Engineer: How does a small helical binder grip a surface made mostly of loops, where exposed aromatic rings lie among charges of both signs? That is the problem at this site on a surface anchored protein from Clostridium perfringens B.

The target sequence is GPSPTGGLQTSTKYKGYTLLDKYPKEDDFRDAIYIEDMDNNDTSSVVYCFNVTKATPTFKGSVVKVLYNEQFGSSKLFTEKAIKPRVKGDELKNSVLRVIYNGYPSNALGIKEKYQLTEGQFRKLTQRAVWNFTDSNLSLDKLSQKEIDALNELINAKNAIPDNLVLNLYLPDDSYYQNLLGTKFVTP

The starting minibinder, 66 residues long, is MSKEDMEKRKELLQKASNLRDDYVRKGGNLKEVEDFVRDVEVAYQLDGPVSELEALVSKYEAFLAR

Structure prediction before any mutation:
Amino acid sequence: GPSPTGGLQTSTKYKGYTLLDKYPKEDDFRDAIYIEDMDNNDTSSVVYCFNVTKATPTFKGSVVKVLYNEQFGSSKLFTEKAIKPRVKGDELKNSVLRVIYNGYPSNALGIKEKYQLTEGQFRKLTQRAVWNFTDSNLSLDKLSQKEIDALNELINAKNAIPDNLVLNLYLPDDSYYQNLLGTKFVTP
Amino acid sequence: MSKEDMEKRKELLQKASNLRDDYVRKGGNLKEVEDFVRDVEVAYQLDGPVSELEALVSKYEAFLAR
Repeated sequence: GPSPTGGLQTSTKYKGYTLLDKYPKEDDFRDAIYIEDMDNNDTSSVVYCFNVTKATPTFKGSVVKVLYNEQFGSSKLFTEKAIKPRVKGDELKNSVLRVIYNGYPSNALGIKEKYQLTEGQFRKLTQRAVWNFTDSNLSLDKLSQKEIDALNELINAKNAIPDNLVLNLYLPDDSYYQNLLGTKFVTP
Repeated sequence: MSKEDMEKRKELLQKASNLRDDYVRKGGNLKEVEDFVRDVEVAYQLDGPVSELEALVSKYEAFLAR
């Protein structure tokens, strides 16, 4: 954008990190990613990878820390930061917002219960649904039929999403690392 | 993928992370090794088989042994 500070909502610095052991191995999902305020370790929240081909934030105990800045996720920002978006502009933003609204943790359509998914399975499918739109990457490999059906519902849903709310996007200080998508809907 | 393969893939990812952390702790330059770790991570995220992850980790270990 035209301003170096365009889109920044706070000066707060965040740490992104991954927990490898969050879920049982049977869930086949191990990259549970979190964002937290650097100065308040009790503020961790769930985020999703926005760029499947970039480096993940380091494990929580790593000596290498990955630092992030929080921004409101505008249509422009989503389009600029997606590496291989399936759609662009408002359509991209709304598709991603709907995935998160219906996915883990919000579960607005009750998909978790409908398909009898564990938390780890549901989080995995939500991540894959995000990559469908941000990276044009939709993998069905190693999914059961119920997981495939749930994933298809996540990507094809048409329910309303909250008006005038956005998701935060967390941008790394070092662009070597992936951008991270917040899961809390906020007023810009 | 078998449960054994899932566990082995997780072990290889953890090993790559530990190798990076040990290198940095000993004063090594992160930039020399970060691509090795990222390659393991990306292969993992793209559902790469155990053999691919093993090859990537072996390449990493060969670098560290030089």

Analyst: Its first helix lies along target Leu20, Phe59 and Val63, while its second runs from target Tyr176 toward Trp131. All structures and binding effects here are computed from modelled interfaces, not measured. Each mutant is compared with the template, the best design so far.

Engineer: What does R38K/V42I do in the second helix?

Analyst: Predicted binding is sharply reduced. In the template, binder Arg38 rests against target Ala55 and Tyr176, and binder Val42 against target Thr53. The mutant has no reliable docking arrangement. These conservative swaps may spoil a close fit, but their effects cannot be separated.

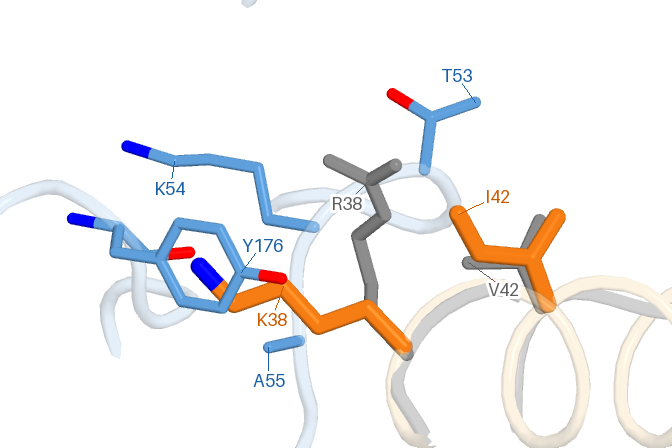
R38K/V42I overlaid on the template pose, with old side chains gray, new ones orange, and target Thr53, Lys54, Ala55 and Tyr176 blue. Only one of the repeated predictions is pictured each time, with dashes for its possible hydrogen bonds; the text counts only contacts that most of the models share.

Engineer: And E34R/D35H, earlier in that helix?

Analyst: The modelled interaction gets stronger, and this becomes the template. Binder Glu34 sits near the like charge of target Asp174, whereas Arg34 forms a salt bridge with it and still leans on target Tyr176. Hydrogen bonds from both old residues to that tyrosine disappear, and binder His35 only grazes it. The pose shifts, bonding binder Arg38 to the target backbone and parting binder Lys3 from target Glu26. Turning repulsion into attraction plausibly helps, though neither mutation is isolated.

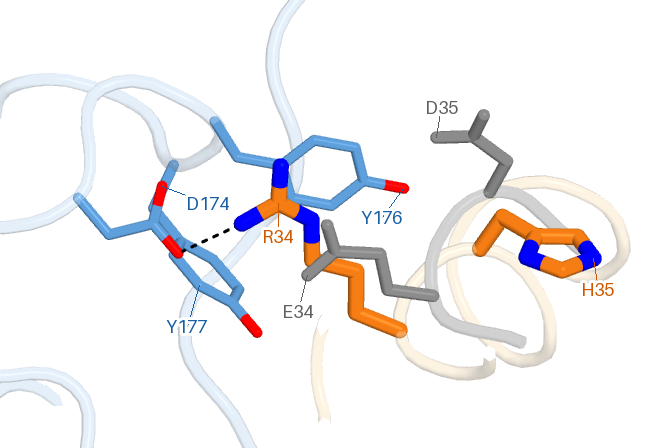
E34R/D35H beside target Asp174, Tyr176 and Tyr177.

Engineer: How does L30P/R34A fare?

Analyst: Computed binding drops steeply, and the binder finds no dependable pose. In the template, its Leu30 touches target Val64 and its Arg34 pairs with target Asp174. Alanine cannot make that salt bridge, and proline can distort a helix, so either could be responsible.

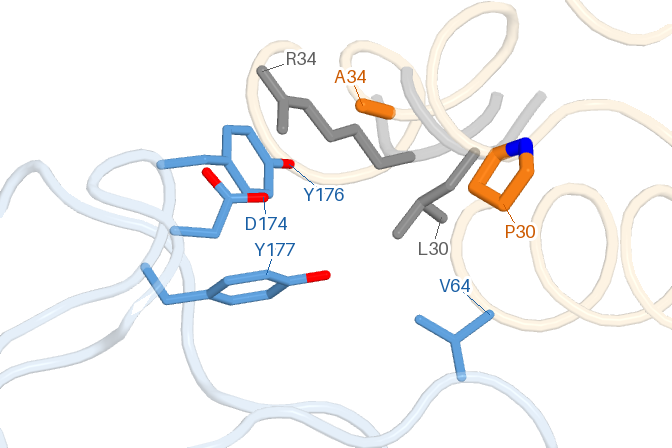
L30P/R34A with target Val64, Asp174, Tyr176 and Tyr177.

Engineer: What about Q14F, in the first helix?

Analyst: It is inferior by the score. Binder Gln14 lies against target Phe59, and the new ring touches both Phe59 and Leu20. Polar contacts appear elsewhere, while binder Met6 leaves target Asp27. The contacts do not explain the decline, but they show that extra hydrophobic contact need not help.

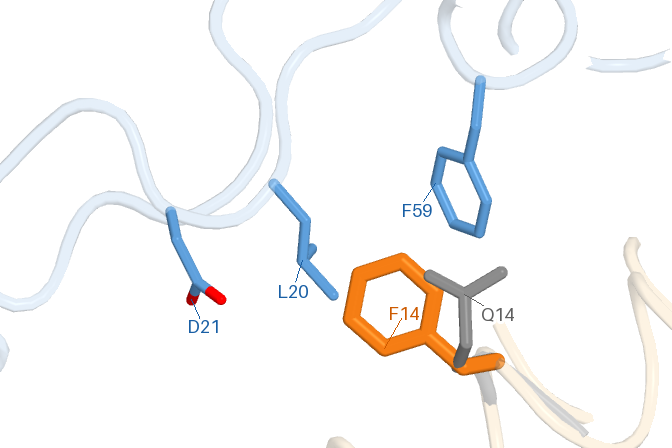
Q14F near target Leu20, Asp21 and Phe59.

Engineer: What happens with Y60F, in the third helix?

Analyst: Predicted binding is improved, so Phe60 joins Arg34 and His35 in the template. Neither ring has a lasting contact with the target, yet the pose moves. Binder His35 gains a backbone hydrogen bond with target Tyr176, binder Glu41 bonds to the backbone of target Thr56, and binder Val42 meets target Thr53. Binder Arg38 gives up its bonds to the target backbone, and binder Arg20 leaves target Thr58. Removing the hydroxyl may act indirectly, through how the helices settle together.

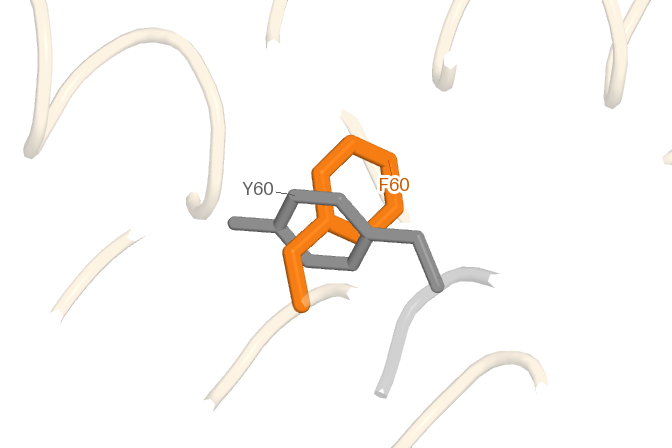
Y60F, with no target residue close enough to be drawn.

Engineer: And M1H, at the amino terminus?

Analyst: The modelled interaction gets much weaker. Binder Met1 only brushes target Lys142, and histidine has no persistent partner. The binder shifts, losing the contact of its Gln14 with target Phe59 and the hydrogen bond of its Arg20 to target Ser62. Why so peripheral a change does this is unclear.

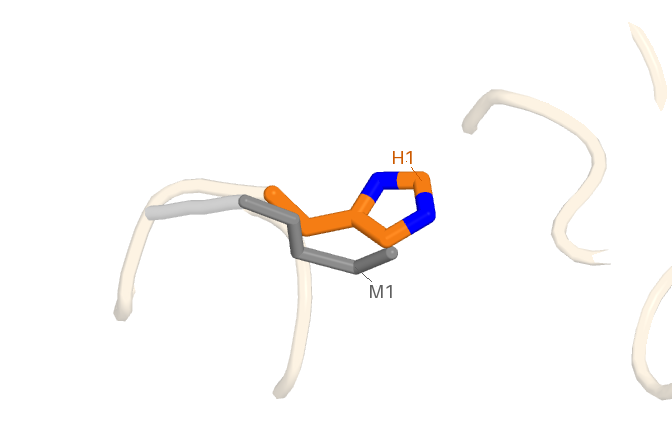
M1H with the old binder overlaid on the new pose, and no target residue near enough to show.

Engineer: What does S17K do, midway along the first helix?

Analyst: It is predicted to weaken binding greatly. Binder Ser17 sits against target Phe59, and with lysine there no convincing pose emerges. A long, charged chain probably fits poorly in a space that suits serine, and target Arg30 nearby could repel it.

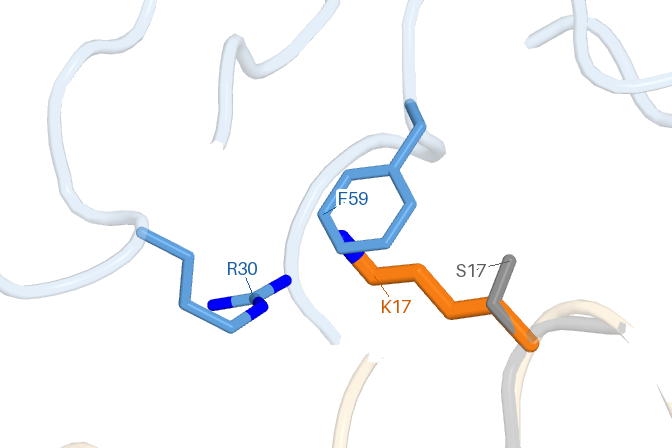
S17K overlaid on the template pose, beside target Arg30 and Phe59.

Engineer: How about E41M/D47N, in the second helix and the loop after it?

Analyst: Computed binding goes far down. In the template, binder Glu41 pairs with target Arg30 and bonds to the Thr56 backbone, while binder Asp47 pairs with target Arg128. In the shifted mutant, Met41 lies against target Phe59 and Asn47 has no stable partner. Contacts with target Tyr176 and Thr53 are lost too. Neutralizing both acids probably removes anchors, though each one's share is unknown.

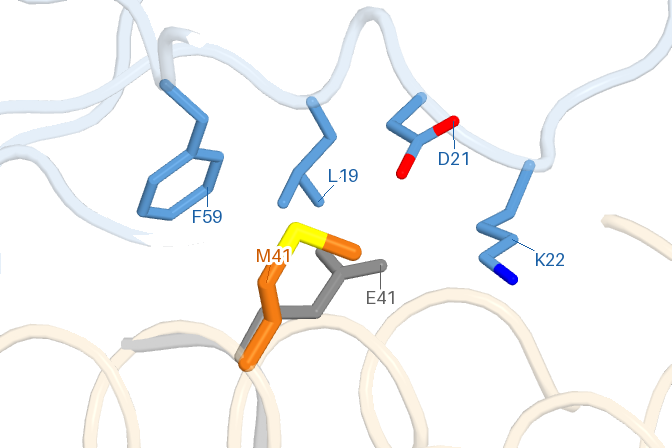
E41M from E41M/D47N, with the old binder overlaid on the new pose, near target Leu19, Asp21, Lys22 and Phe59.

Engineer: What comes of K10N/V42T, one mutation in each of the first two helices?

Analyst: Predicted binding is reduced. Binder Asn10 keeps the contact that lysine makes with target Leu20, but binder Thr42 loses valine's contact with target Thr53. Threonine replaces a methyl with a hydroxyl, which may suit this spot less well, although losing the lysine could also matter.

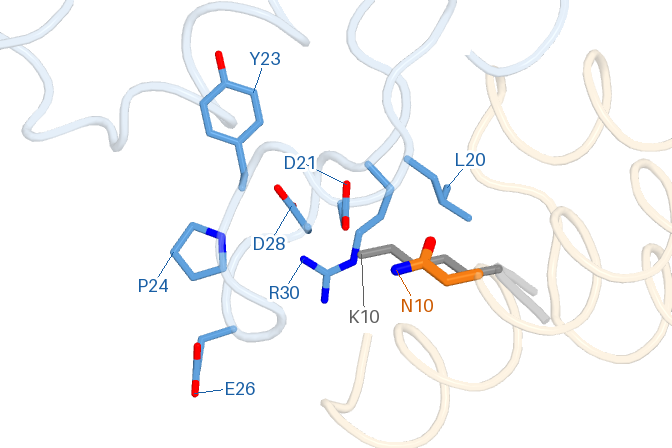
K10N from K10N/V42T, among target Leu20, Asp21, Glu26, Asp28 and Arg30.

Engineer: And E41Y?

Analyst: That mutant is far inferior by the score and cannot be placed on the target with confidence. Tyrosine lacks the charge that lets binder Glu41 pair with target Arg30, and its ring may be too bulky beside target Thr56.

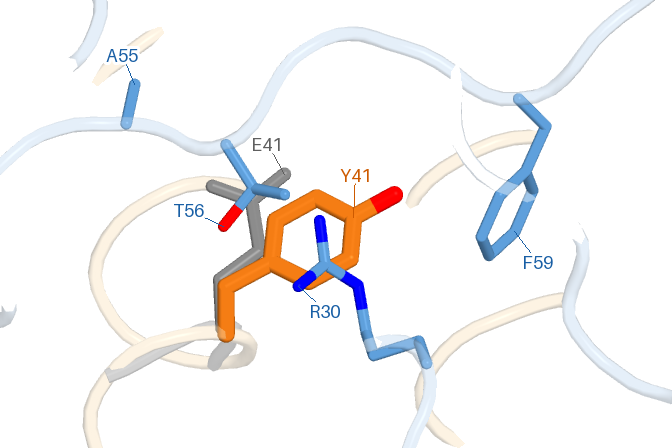
E41Y overlaid on the template pose, with target Arg30, Ala55, Thr56 and Phe59.

Engineer: What does R34M do?

Analyst: The modelled interaction gets weaker. Binder Met34 keeps the contact with target Tyr176 and adds Tyr177, but the salt bridge to target Asp174 is gone. Extra aromatic contact apparently does not fully repay the lost charge.

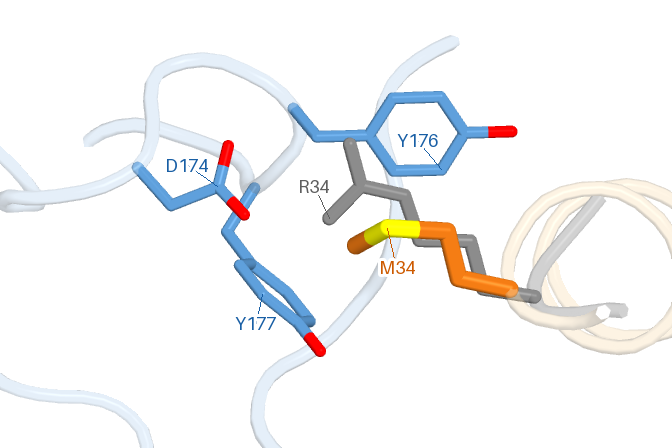
R34M beside target Asp174, Tyr176 and Tyr177.

Engineer: And R34T?

Analyst: Computed binding falls a long way. Binder Thr34 still touches target Tyr176, but has neither arginine's bridge to Asp174 nor methionine's reach to Tyr177. Binder Arg20 regains target Thr58, to little apparent benefit. Length seems to matter at position 34 as well as charge, and threonine's branching is also less favorable in a helix.

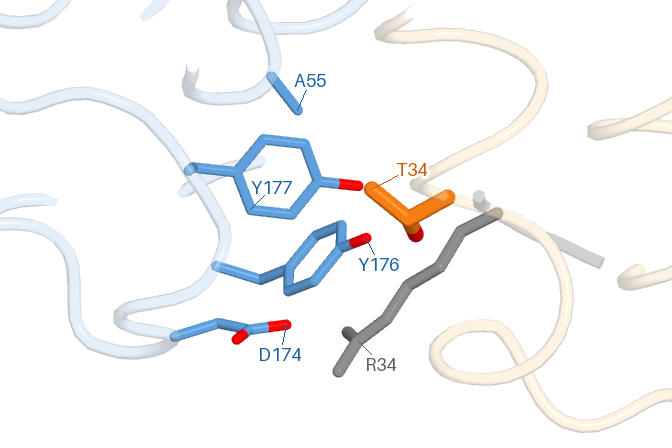
R34T with target Ala55, Asp174, Tyr176 and Tyr177.

Engineer: How does Q14M/R34A compare?

Analyst: Predicted binding is greatly reduced. Binder Gln14 touches target Leu20 and Phe59 in this template, whereas methionine keeps only Leu20. Binder Ala34 stays against target Tyr176, with a backbone hydrogen bond, but cannot pair with Asp174. Binder Arg20 also loses its bond to target Ser62. The result fits the other replacements of Arg34, though Met14 may contribute.

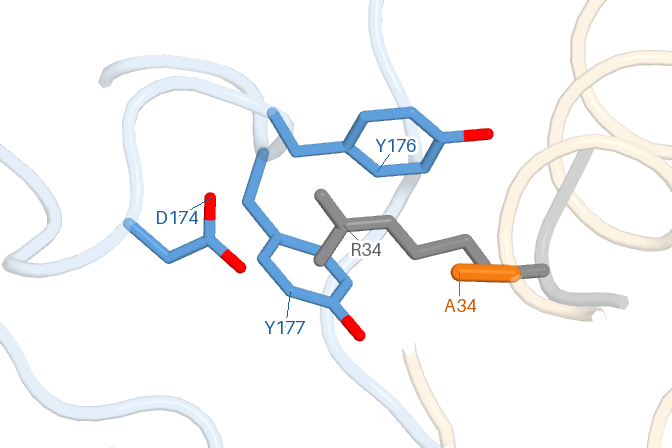
R34A from Q14M/R34A, near target Asp174, Tyr176 and Tyr177.

Engineer: What about E41T?

Analyst: It is predicted to weaken binding substantially. The pose shifts and binder Thr41 merely skims target Thr56, without glutamate's bond to that backbone or its bridge to target Arg30. Since a small polar residue and a large aromatic one both fare poorly, glutamate's combination of charge and reach seems to be what counts.

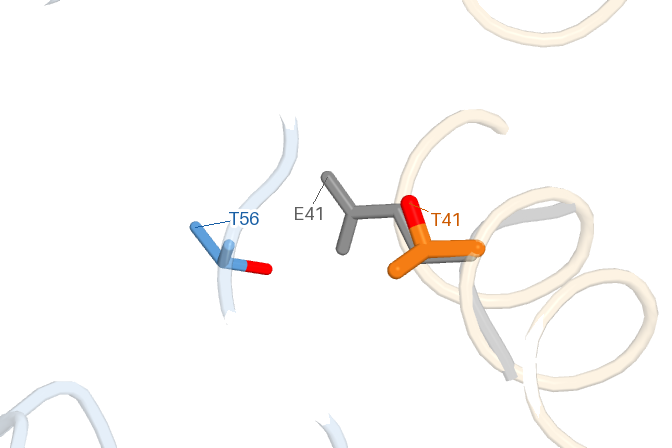
E41T beside target Thr56, with the old binder overlaid on the new pose.

Engineer: And D47E, which lengthens the acid in the loop?

Analyst: Computed binding goes down. Binder Glu47 preserves aspartate's salt bridge with target Arg128, but also comes near the negative charge of target Asp28. That repulsion plausibly outweighs a new hydrogen bond from binder Gln45 to target Gln178.

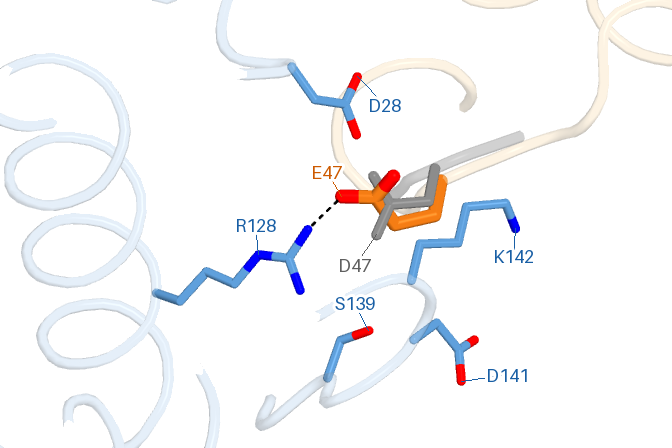
D47E among target Asp28, Arg128, Ser139, Asp141 and Lys142.

Engineer: What does Q45V do, late in the second helix?

Analyst: The modelled interaction becomes far weaker. Binder Gln45 hydrogen-bonds to target Thr56 and lies against Trp131, while valine does neither and only grazes target Leu20 and Arg30. Binder His35 and Arg38 also lose contacts with target Tyr176, and binder Glu41 loses its bond to the Thr56 backbone. The long amide may help seat the whole helix.

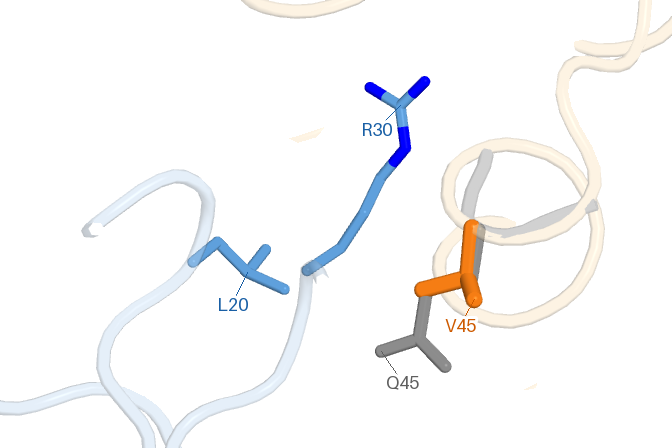
Q45V with the old binder overlaid on the new pose, near target Leu20 and Arg30.

Engineer: How does R34V/L46I fare?

Analyst: By the score, it is inferior by a wide margin. Binder Val34 touches target Tyr176 but cannot bridge to Asp174, and binder His35 loses its backbone bond with that tyrosine. Binder Leu46 has only a faint contact with target Val52 and Asn137, which isoleucine does not hold. Valine resembles threonine in shape, so position 34 is a likely cause, though it is not isolated here.

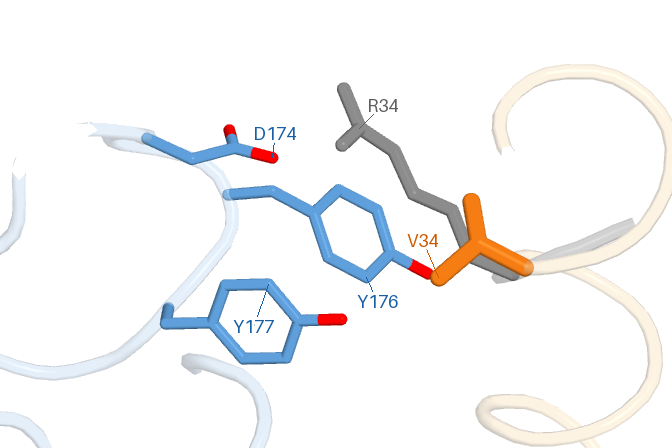
R34V from R34V/L46I, beside target Asp174, Tyr176 and Tyr177.

Engineer: And L13M/L46T?

Analyst: Predicted binding is heavily reduced, with no trustworthy pose. In the template, binder Leu13 nestles against target Arg30 and Phe59, and binder Leu46 lies at the edge of the interface. Flexible methionine may fit less snugly, or threonine may unsettle the end of the second helix; the pair cannot distinguish these.

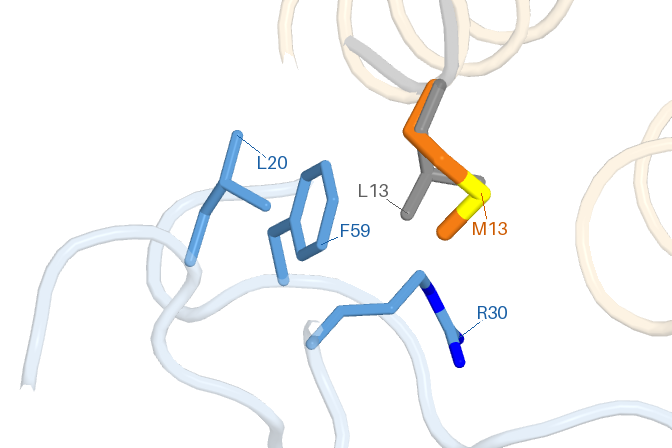
L13M from L13M/L46T, overlaid on the template pose near target Leu20, Arg30 and Phe59.

Engineer: Which design comes out best overall?

Analyst: The one carrying E34R/D35H/Y60F. Its predicted binding is much improved over the start, and its interface is modelled with confidence.

Its sequence is MSKEDMEKRKELLQKASNLRDDYVRKGGNLKEVRHFVRDVEVAYQLDGPVSELEALVSKFEAFLAR

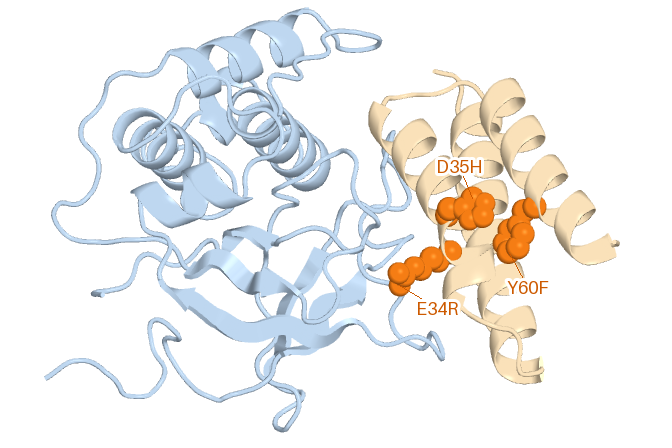
The final complex, with the target pale blue, the binder pale orange, and side chains that differ from the start as orange spheres.

Engineer: So what does this target want from a binder?

Analyst: The predictions favor matched charges of the right length. On the binder, that means Arg34 reaching target Asp174 beside Tyr176, Glu41 joining target Arg30 and Thr56, and the short Asp47 meeting target Arg128. They also favor the long amide of binder Gln45 between target Thr56 and Trp131, and a small Ser17 and polar Gln14 against target Phe59.

Binder Leu13, Leu30, Arg38 and Val42 supply close contacts, and His35 a backbone bond, but these are changed only in pairs, so their individual worth is less certain. The predictions also prefer binder Phe60 to tyrosine and Met1 to histidine, though these positions have little or no direct contact. They disfavor uncharged replacements at the salt bridges, a longer acid near target Asp28, lysine at binder position 17, and trading polar partners for hydrophobic contact.